Interviewer: The target is a MORN repeat-containing protein from an unclassified Marseillevirus: MECFLEPRECASYEIVSCSELEQRPKKKHVVVETPKTMTAGSGKGSKYTEKVERVTEGTYSFRKGTKIRHGPFESVVATKTTTFVWGIFSGRLVKKETEHKTELCGTFVNGKLEGEMSQKSWLTGRAGALYLHSTILSSYKRGVLDGPWKLTDTNGDLQNSVVYADGKRIKIFL

The starting design is a 65-residue minibinder: MTIDELISAVEDMQGFLSRLLAKLLSNEDSPDGEEIVFLLQRVFMIIQRMFQLLKKEREKRRRRR

Folding the sequences together gives this model.
């Protein structure tokens, strides 16, 4: 049986088979601890352990019954780093916790990125709360950069703008 | 190497990393693709800081003239 899907959700296939898209969650949790020694400054030689905890969560769209990514996806990678810095006033190691979060949103067509993709980077700010540091908006055709590529800052102000054709930079903006 | 040349090189690195990111995200056989995206994000942020610092230095030199 053949069916017709919306052009954006089904890659214009002449429909050997047409199936509903399936959304599948993905979750991964990794913890890495690394022994370290300070290499410079008045705290040189002090030993500590750096802990990096990474959580990846996402939802991907697939052609039903296959492993072919097709349709929208969203993924979040959150990394929490616990490390130590030398406290100038205390004369000892001071614990420092930071978090970095990356949000990805886009669309696959037959396993390849297609259309606009966003990449948002969040950092630990004042008082330990996350804030949006930057956003990258990029454009793809069949997995290759093609169209606008833009970087904006926390305030949404444009920091860089480039145009690609077939993966090559072709325009410099004012 | 001039400041303008350094700025151009940083822009080329941003494009290269975006292309690498797209390739890693498209690879169904790479179970750690998203983890590598995180590492690339950290590199993107470093490059962005370099870019901003270079633009500030270029502006400072233009004002001294």
């Amino acid at each position: 049986m053949e069916c017709f899907l919306e052009p954006r959700e089904c890659a214009s296939y002449e429909i050997v088979s047409c199936s509903e898209l399936e959304q599948r969650p993905k979750k991964k949790h990794v913890v890495v601890e690394t022994p370290k020694t300070m290499t410079a400054g008045s705290g040189k030689g002090s030993k500590y352990t750096e802990k990096v905890e990474r959580v990846t969560e996402g939802t991907y769209s697939f052609r039903k019954g296959t492993k072919i990514r097709h349709g929208p996806f969203e993924s979040v990678v959150a990394t929490k780093t616990t490390t130590f810095v030398w406290g100038i006033f205390s004369g000892r190691l001071v614990k420092k916790e930071t978090e970095h979060k990356t949000e990805l949103c886009g669309t696959f067509v037959n396993g390849k990125l297609e259309g606009e993709m966003s990449q948002k980077s969040w950092l630990t700010g004042r008082a330990g709360a996350l804030y949006l540091h930057s956003t990258i908006l990029s454009s793809y055709k069949r997995g290759v950069l093609d169209g606008p590529w833009k970087l904006t800052d926390t305030n949404g102000d444009l920091q860089n703008s480039v145009v690609y054709a077939d993966g090559k930079r072709i325009k410099i903006f004012l | 190497m001039t400041i303008d040349e350094l700025i151009s090189a940083v822009e080329d690195m941003q494009g290269f990393l975006s292309r690498l990111l797209a390739k890693l995200l498209s690879n169904e056989d790479s179970p750690d693709g998203e983890e590598i995206v995180f590492l690339l994000q950290r590199v993107f942020m470093i490059i962005q800081r370099m870019f901003q610092l270079l633009k500030k230095e270029r502006e400072k030199r233009r004002r001294r003239r």

Where does it sit?

Designer: All structures and binding effects here are computed, not measured. Two binder helices lie across the target's strands and neighbouring loops. Helix 1 meets target W149, Y140, L104 and M117, and forms salt bridges with R169. Helix 2 runs from target K26 and R54, past H100 and L123, to L151, Q159 and N160.

Interviewer: Binder F51, in helix 2, rests against target N160. Is the binder improved by F51->N?

Designer: It appears not; predicted binding hardly changes. Asparagine only grazes target Q159 and N160, which suggests the ring is dispensable. Elsewhere, helix 1 gains contacts while binder E35 loses its salt bridge to target R54. The starting design remains the parent sequence.

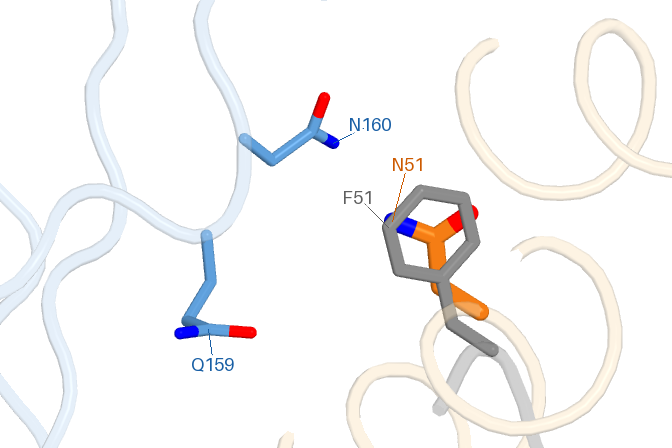
F51->N near target Q159 and N160, with the old side chain gray, the new one orange and target residues blue. Here and below, any dashes link polar atoms that lie close in one sampled model; the discussion ignores those that don't recur across predictions.

Interviewer: F51->Y keeps a ring beside target N160. Can I order it without worrying about losing binding?

Designer: Yes, binding is expected to hold steady. Tyrosine still lies against target N160 and adds a hydrogen bond to it, perhaps merely replacing one with water. The parent sequence keeps F51.

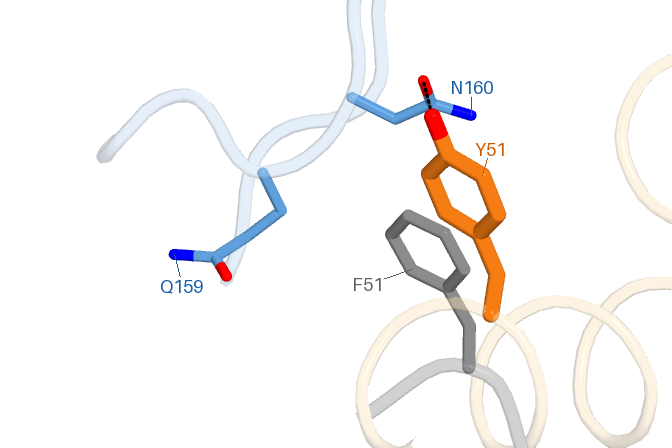
F51->Y beside target Q159 and N160.

Interviewer: Binder Q14, in helix 1, leans on target W149. Is Q14->L deleterious to binding?

Designer: No, it is predicted to be advantageous. Leucine meets the same tryptophan, and binder E11 gains a hydrogen bond to target N160. A nonpolar side chain probably suits the indole ring better than an amide, which is costly to pull out of water. L14 joins the parent sequence.

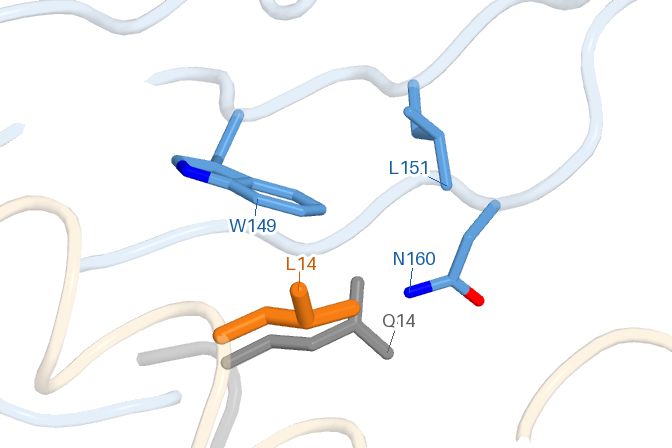
Q14->L with target W149, L151 and N160.

Interviewer: Binder Q52, in helix 2, has no consistent contact with the target. Is binding diminished in the Q52->D variant?

Designer: Yes, predicted binding is diminished. The variant cannot be placed reliably on the target, so there are no trustworthy contacts to explain the drop. Q52 stays.

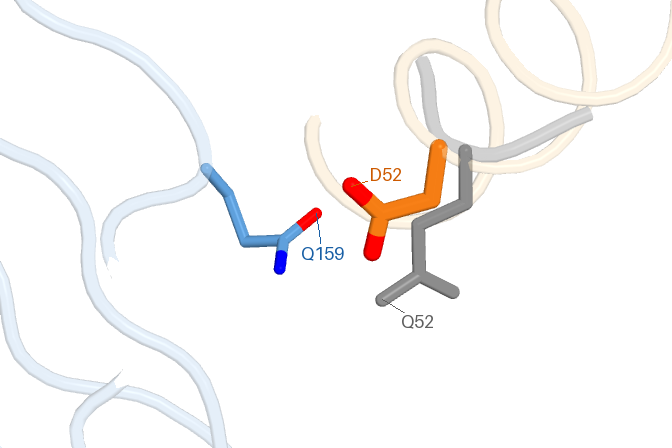
Q52->D near target Q159.

Interviewer: Binder P31, in the loop between the helices, just brushes target K28. Estimate whether P31->D improves, impairs or maintains binding.

Designer: It likely maintains binding, by the prediction. Aspartate makes a backbone hydrogen bond to target K28, but binder E34 loses its salt bridge to that lysine. The two changes may cancel, and the mutation is not carried forward.

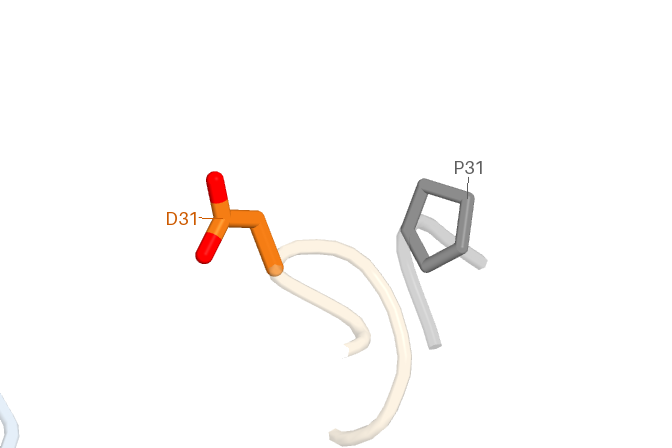
P31->D, with the old binder laid onto the new pose.

Interviewer: Binder Q48, in helix 2, hydrogen-bonds to target S134 and touches L151. Is Q48->Y bad news for binding?

Designer: No, the prediction is good news. Tyrosine gives up that hydrogen bond but lies against both H133 and L151 of the target, and its broad ring plausibly covers this patch better. Elsewhere, binder Q52 gains a hydrogen bond to target Q159, while binder E11 loses its bond to target N160. The parent sequence now carries L14 and Y48.

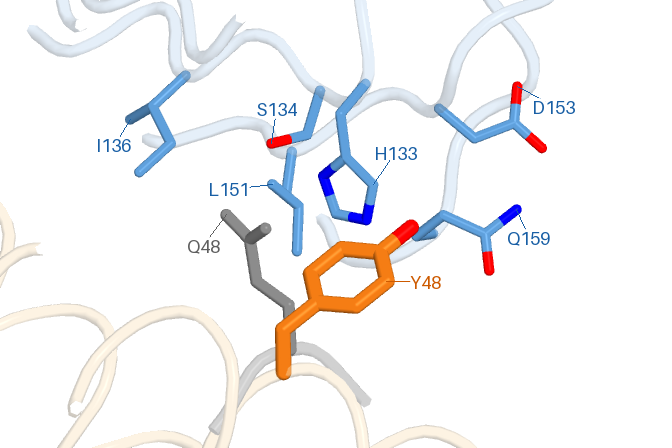
Q48->Y among target H133, S134, I136 and L151.

Interviewer: Binder S26, in helix 1, sits against target F73 and F108. Is the binder improved by S26->N?

Designer: It appears so, and the predicted gain is large. Asparagine contacts target K112 and hydrogen-bonds to the backbone of L113 and G143. Its amide reaches farther than serine's hydroxyl and probably fastens the helix to these target loops.

Other contacts appear too: binder R19 bonds to the backbone of target G167, binder L21 meets target M117, and binder L25 meets target F108. Binder S8 and S18 each give up a contact, but the helix may be better seated overall. N26 enters the parent sequence.

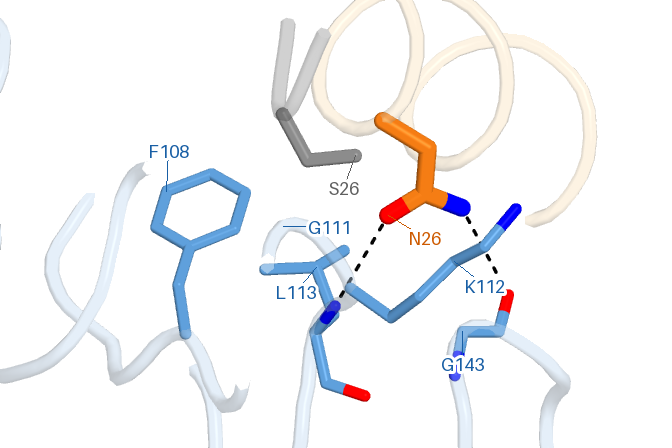
S26->N near target F108, K112, L113 and G143, with the old binder laid onto the new pose.

Interviewer: Binder E11, in helix 1, touches target N160 and forms a salt bridge with R169. Can I order E11->Y without risking binding?

Designer: No, predicted binding drops sharply. Tyrosine touches target W149, V162, R169, I172 and L174, with hydrogen bonds to N160, Y164 and L174. Yet the salt bridge is gone, binder R19 leaves target L145 and G167, and binder L21 leaves target M117. The extra local contacts apparently cannot repay the lost charge pair and the disturbance along the helix. E11 stays.

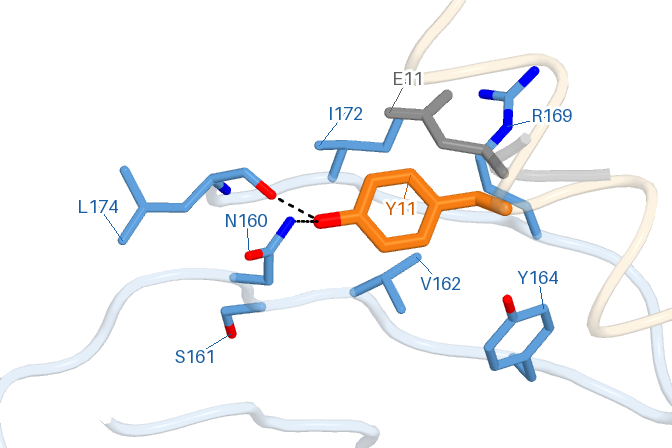
E11->Y near target N160, V162, Y164, R169, I172 and L174, with the old binder laid onto the new pose.

Interviewer: Binder S18, in helix 1, hydrogen-bonds to target W149 and, through its backbone, to Y140. Is S18->T deleterious?

Designer: Yes, it is predicted to be strongly deleterious. Threonine keeps the bond to target W149 but loses the one to Y140. The contacts that binder R19, L21 and L25 gain alongside N26 also vanish. The site may be too tight for even an added methyl group, so serine is retained.

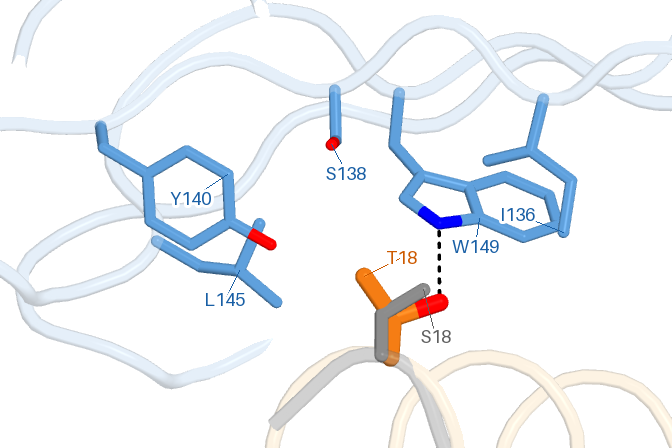
S18->T among target Y140, L145 and W149.

Interviewer: In the present parent sequence, binder Q52 hydrogen-bonds to target Q159. Is binding diminished by Q52->D in this setting?

Designer: No, modelled binding is undiminished. Aspartate finds no lasting partner on the target, so that hydrogen bond seems to matter little. Since the same mutation hurts the earlier parent sequence, Y48 and N26 together may make the interface more forgiving. With no gain, Q52 remains.

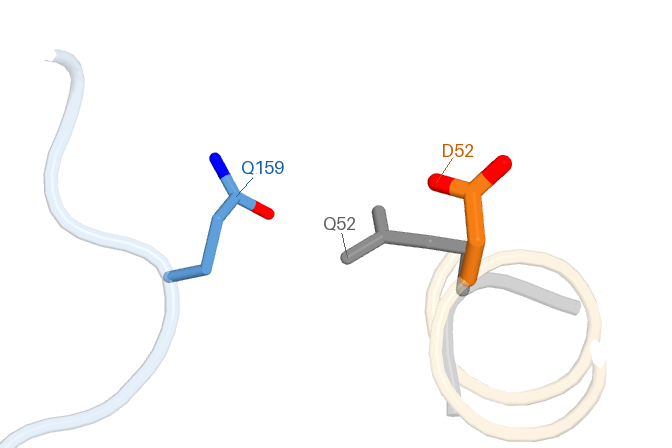
Q52->D beside target Q159.

Interviewer: Binder E34, in helix 2, forms salt bridges with target K26 and K28 and touches T56. What is your estimate for E34->Y: improved, impaired or maintained?

Designer: Likely impaired, and severely so in the prediction. Tyrosine keeps only the contact with target T56, and binder R19, L21 and L25 lose contacts on the other helix. A neutral ring cannot balance the lysines' charge, which probably costs the binder an anchor. The glutamate is kept.

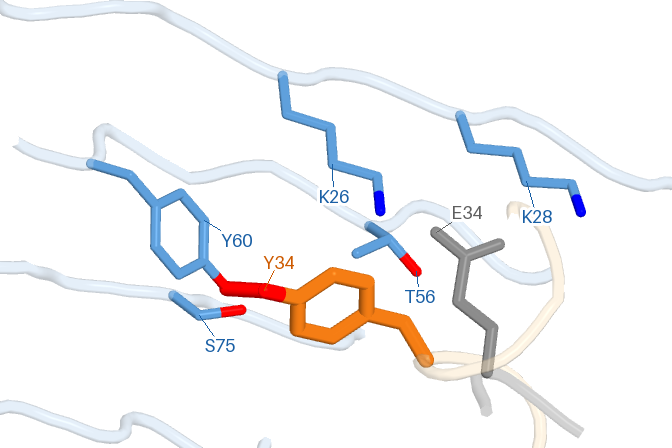
E34->Y with target K26, K28 and T56.

Interviewer: Binder M45, in helix 2, nestles against target H100, L123 and H133. Would M45->K be bad news?

Designer: No, the predicted effect is neither good nor bad. Lysine loses target H133 but still reaches H100 and L123, its long hydrocarbon stem presumably standing in for methionine. The parent sequence is unchanged.

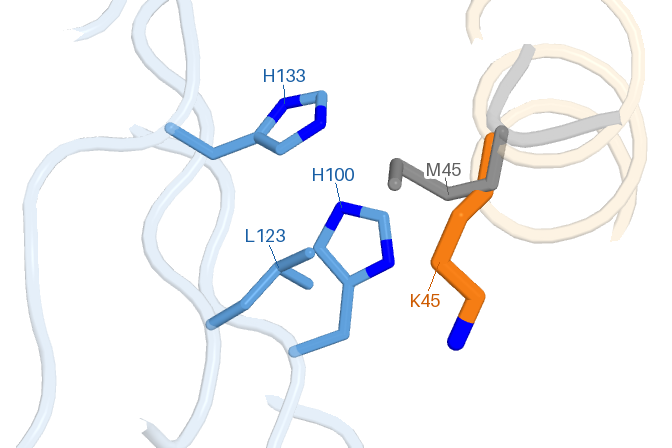
M45->K against target H100, L123 and H133.

Interviewer: Binder L21, in helix 1, contacts target L104 and M117. Does L21->Y improve the binder?

Designer: It appears not; computed binding worsens greatly. Tyrosine keeps target L104, reaches Q119 and hydrogen-bonds to T102, but leaves M117. Binder L25 also loses target F108, and binder E28 loses its salt bridge to target R69. The ring is probably too bulky to fit without displacing its neighbours. L21 stays.

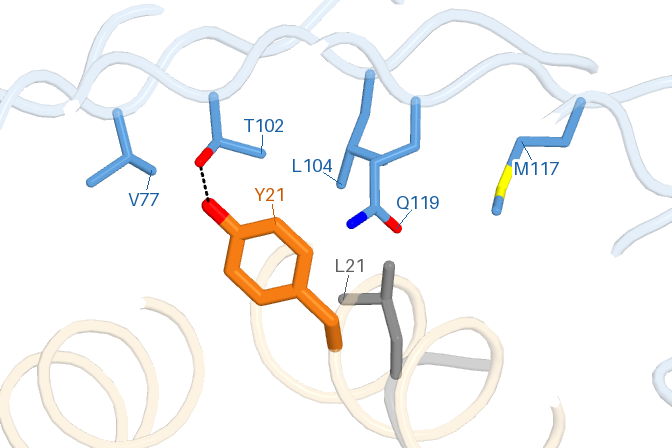
L21->Y among target T102, L104, M117 and Q119.

Interviewer: Binder S8, in helix 1, hydrogen-bonds to target R169. Can I order S8->Q without fear of losing binding?

Designer: Yes, predicted binding holds steady. Glutamine only skims target R169, while binder E11 loses its salt bridge there and binder R19 its bond to target G167. That these losses are tolerated suggests the E11->Y penalty involves more than a missing salt bridge. S8 is retained.

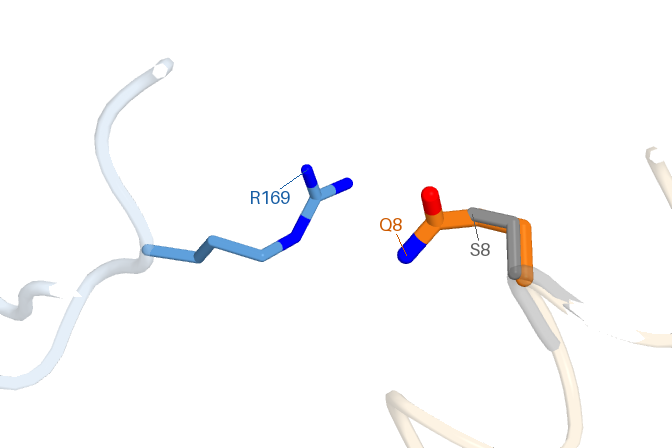
S8->Q near target R169.

Interviewer: Binder E35, in helix 2, forms a salt bridge with target R54. Is E35->Y deleterious?

Designer: No, it is predicted to be neutral. Tyrosine lies against target R54, and contact between ring and arginine may replace the charge pair. Binder L21 loses target M117 and binder Q41 loses a bond to the backbone of target H100, without evident cost. The mutation is not adopted.

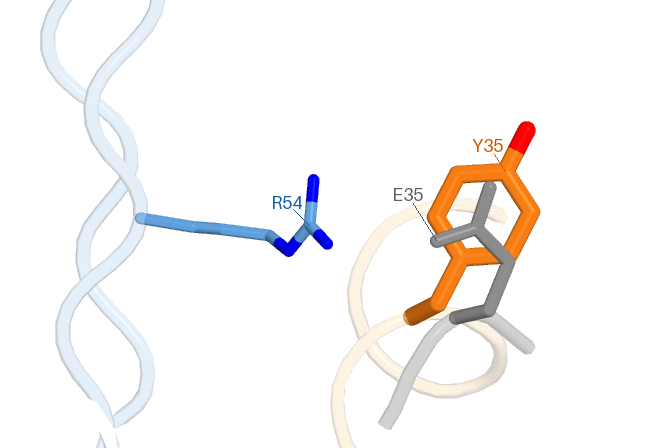
E35->Y beside target R54.

Interviewer: Back at binder S8, with its hydrogen bond to target R169, is binding diminished in the S8->D variant?

Designer: No, it is expected to be undiminished, though no better. Aspartate forms salt bridges with target R169 and K171, plus a backbone hydrogen bond to R169. Binder E11 and D12 already pair with that arginine, so another acid may add little. Serine stays.

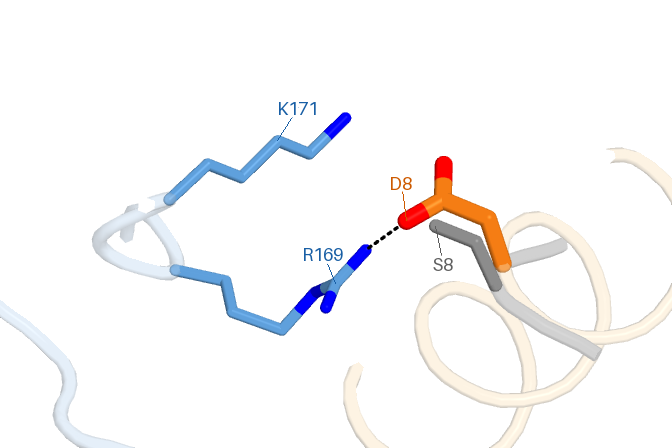
S8->D with target R169 and K171.

Interviewer: Binder Y48 now lies over target H133, S134 and L151. Estimate whether Y48->R improves, impairs or maintains binding.

Designer: It likely impairs binding, by a wide predicted margin. Arginine hydrogen-bonds to target S121 and S134 and touches I136 and L151, but leaves H133. Binder E11 and E34 gain contacts, while L21, L25 and E28 lose some. Glutamine and arginine both bond to target S134 and both fare worse than tyrosine, so ring packing seems more valuable here than hydrogen bonding. Y48 is kept.

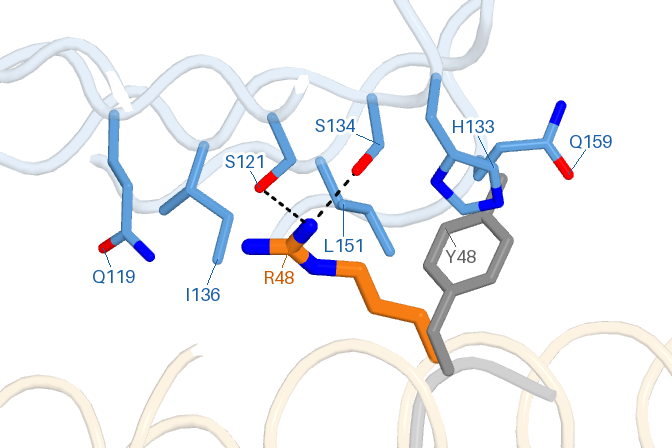
Y48->R among target S121, H133, S134, I136 and L151.

Interviewer: Which design comes out best?

Designer: The one carrying Q14->L, Q48->Y and S26->N. It has a confidently modelled interface and is predicted to bind far better than the starting design.

Its sequence is: MTIDELISAVEDMLGFLSRLLAKLLNNEDSPDGEEIVFLLQRVFMIIYRMFQLLKKEREKRRRRR

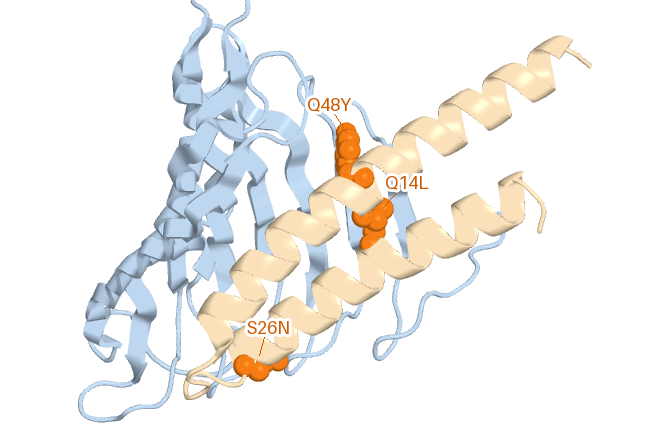
The whole final complex, with the target pale blue, the binder pale orange and the side chains changed by Q14->L, S26->N and Q48->Y as orange spheres.

Interviewer: What does this target want from a binder?

Designer: On helix 1, the predictions favor a nonpolar L14 against target W149, a small S18 beside target Y140 and W149, and a compact hydrophobic L21 on target L104 and M117. The largest predicted gain comes from N26, whose amide reaches the backbone of the target's loops. On helix 2, they favor an acidic E34 facing target K26 and K28, and an aromatic Y48 over target H133 and L151.

Binder positions 8, 31, 35, 45 and 51 tolerate the mutations tried, while aspartate at 52 depends on its background. The predictions argue against extra bulk at 11, 18 and 21, tyrosine in place of the acid at 34, and arginine at 48. Each of those mutations also strips contacts elsewhere on helix 1, so the favored side chains are those that fit their own patch while leaving that helix seated.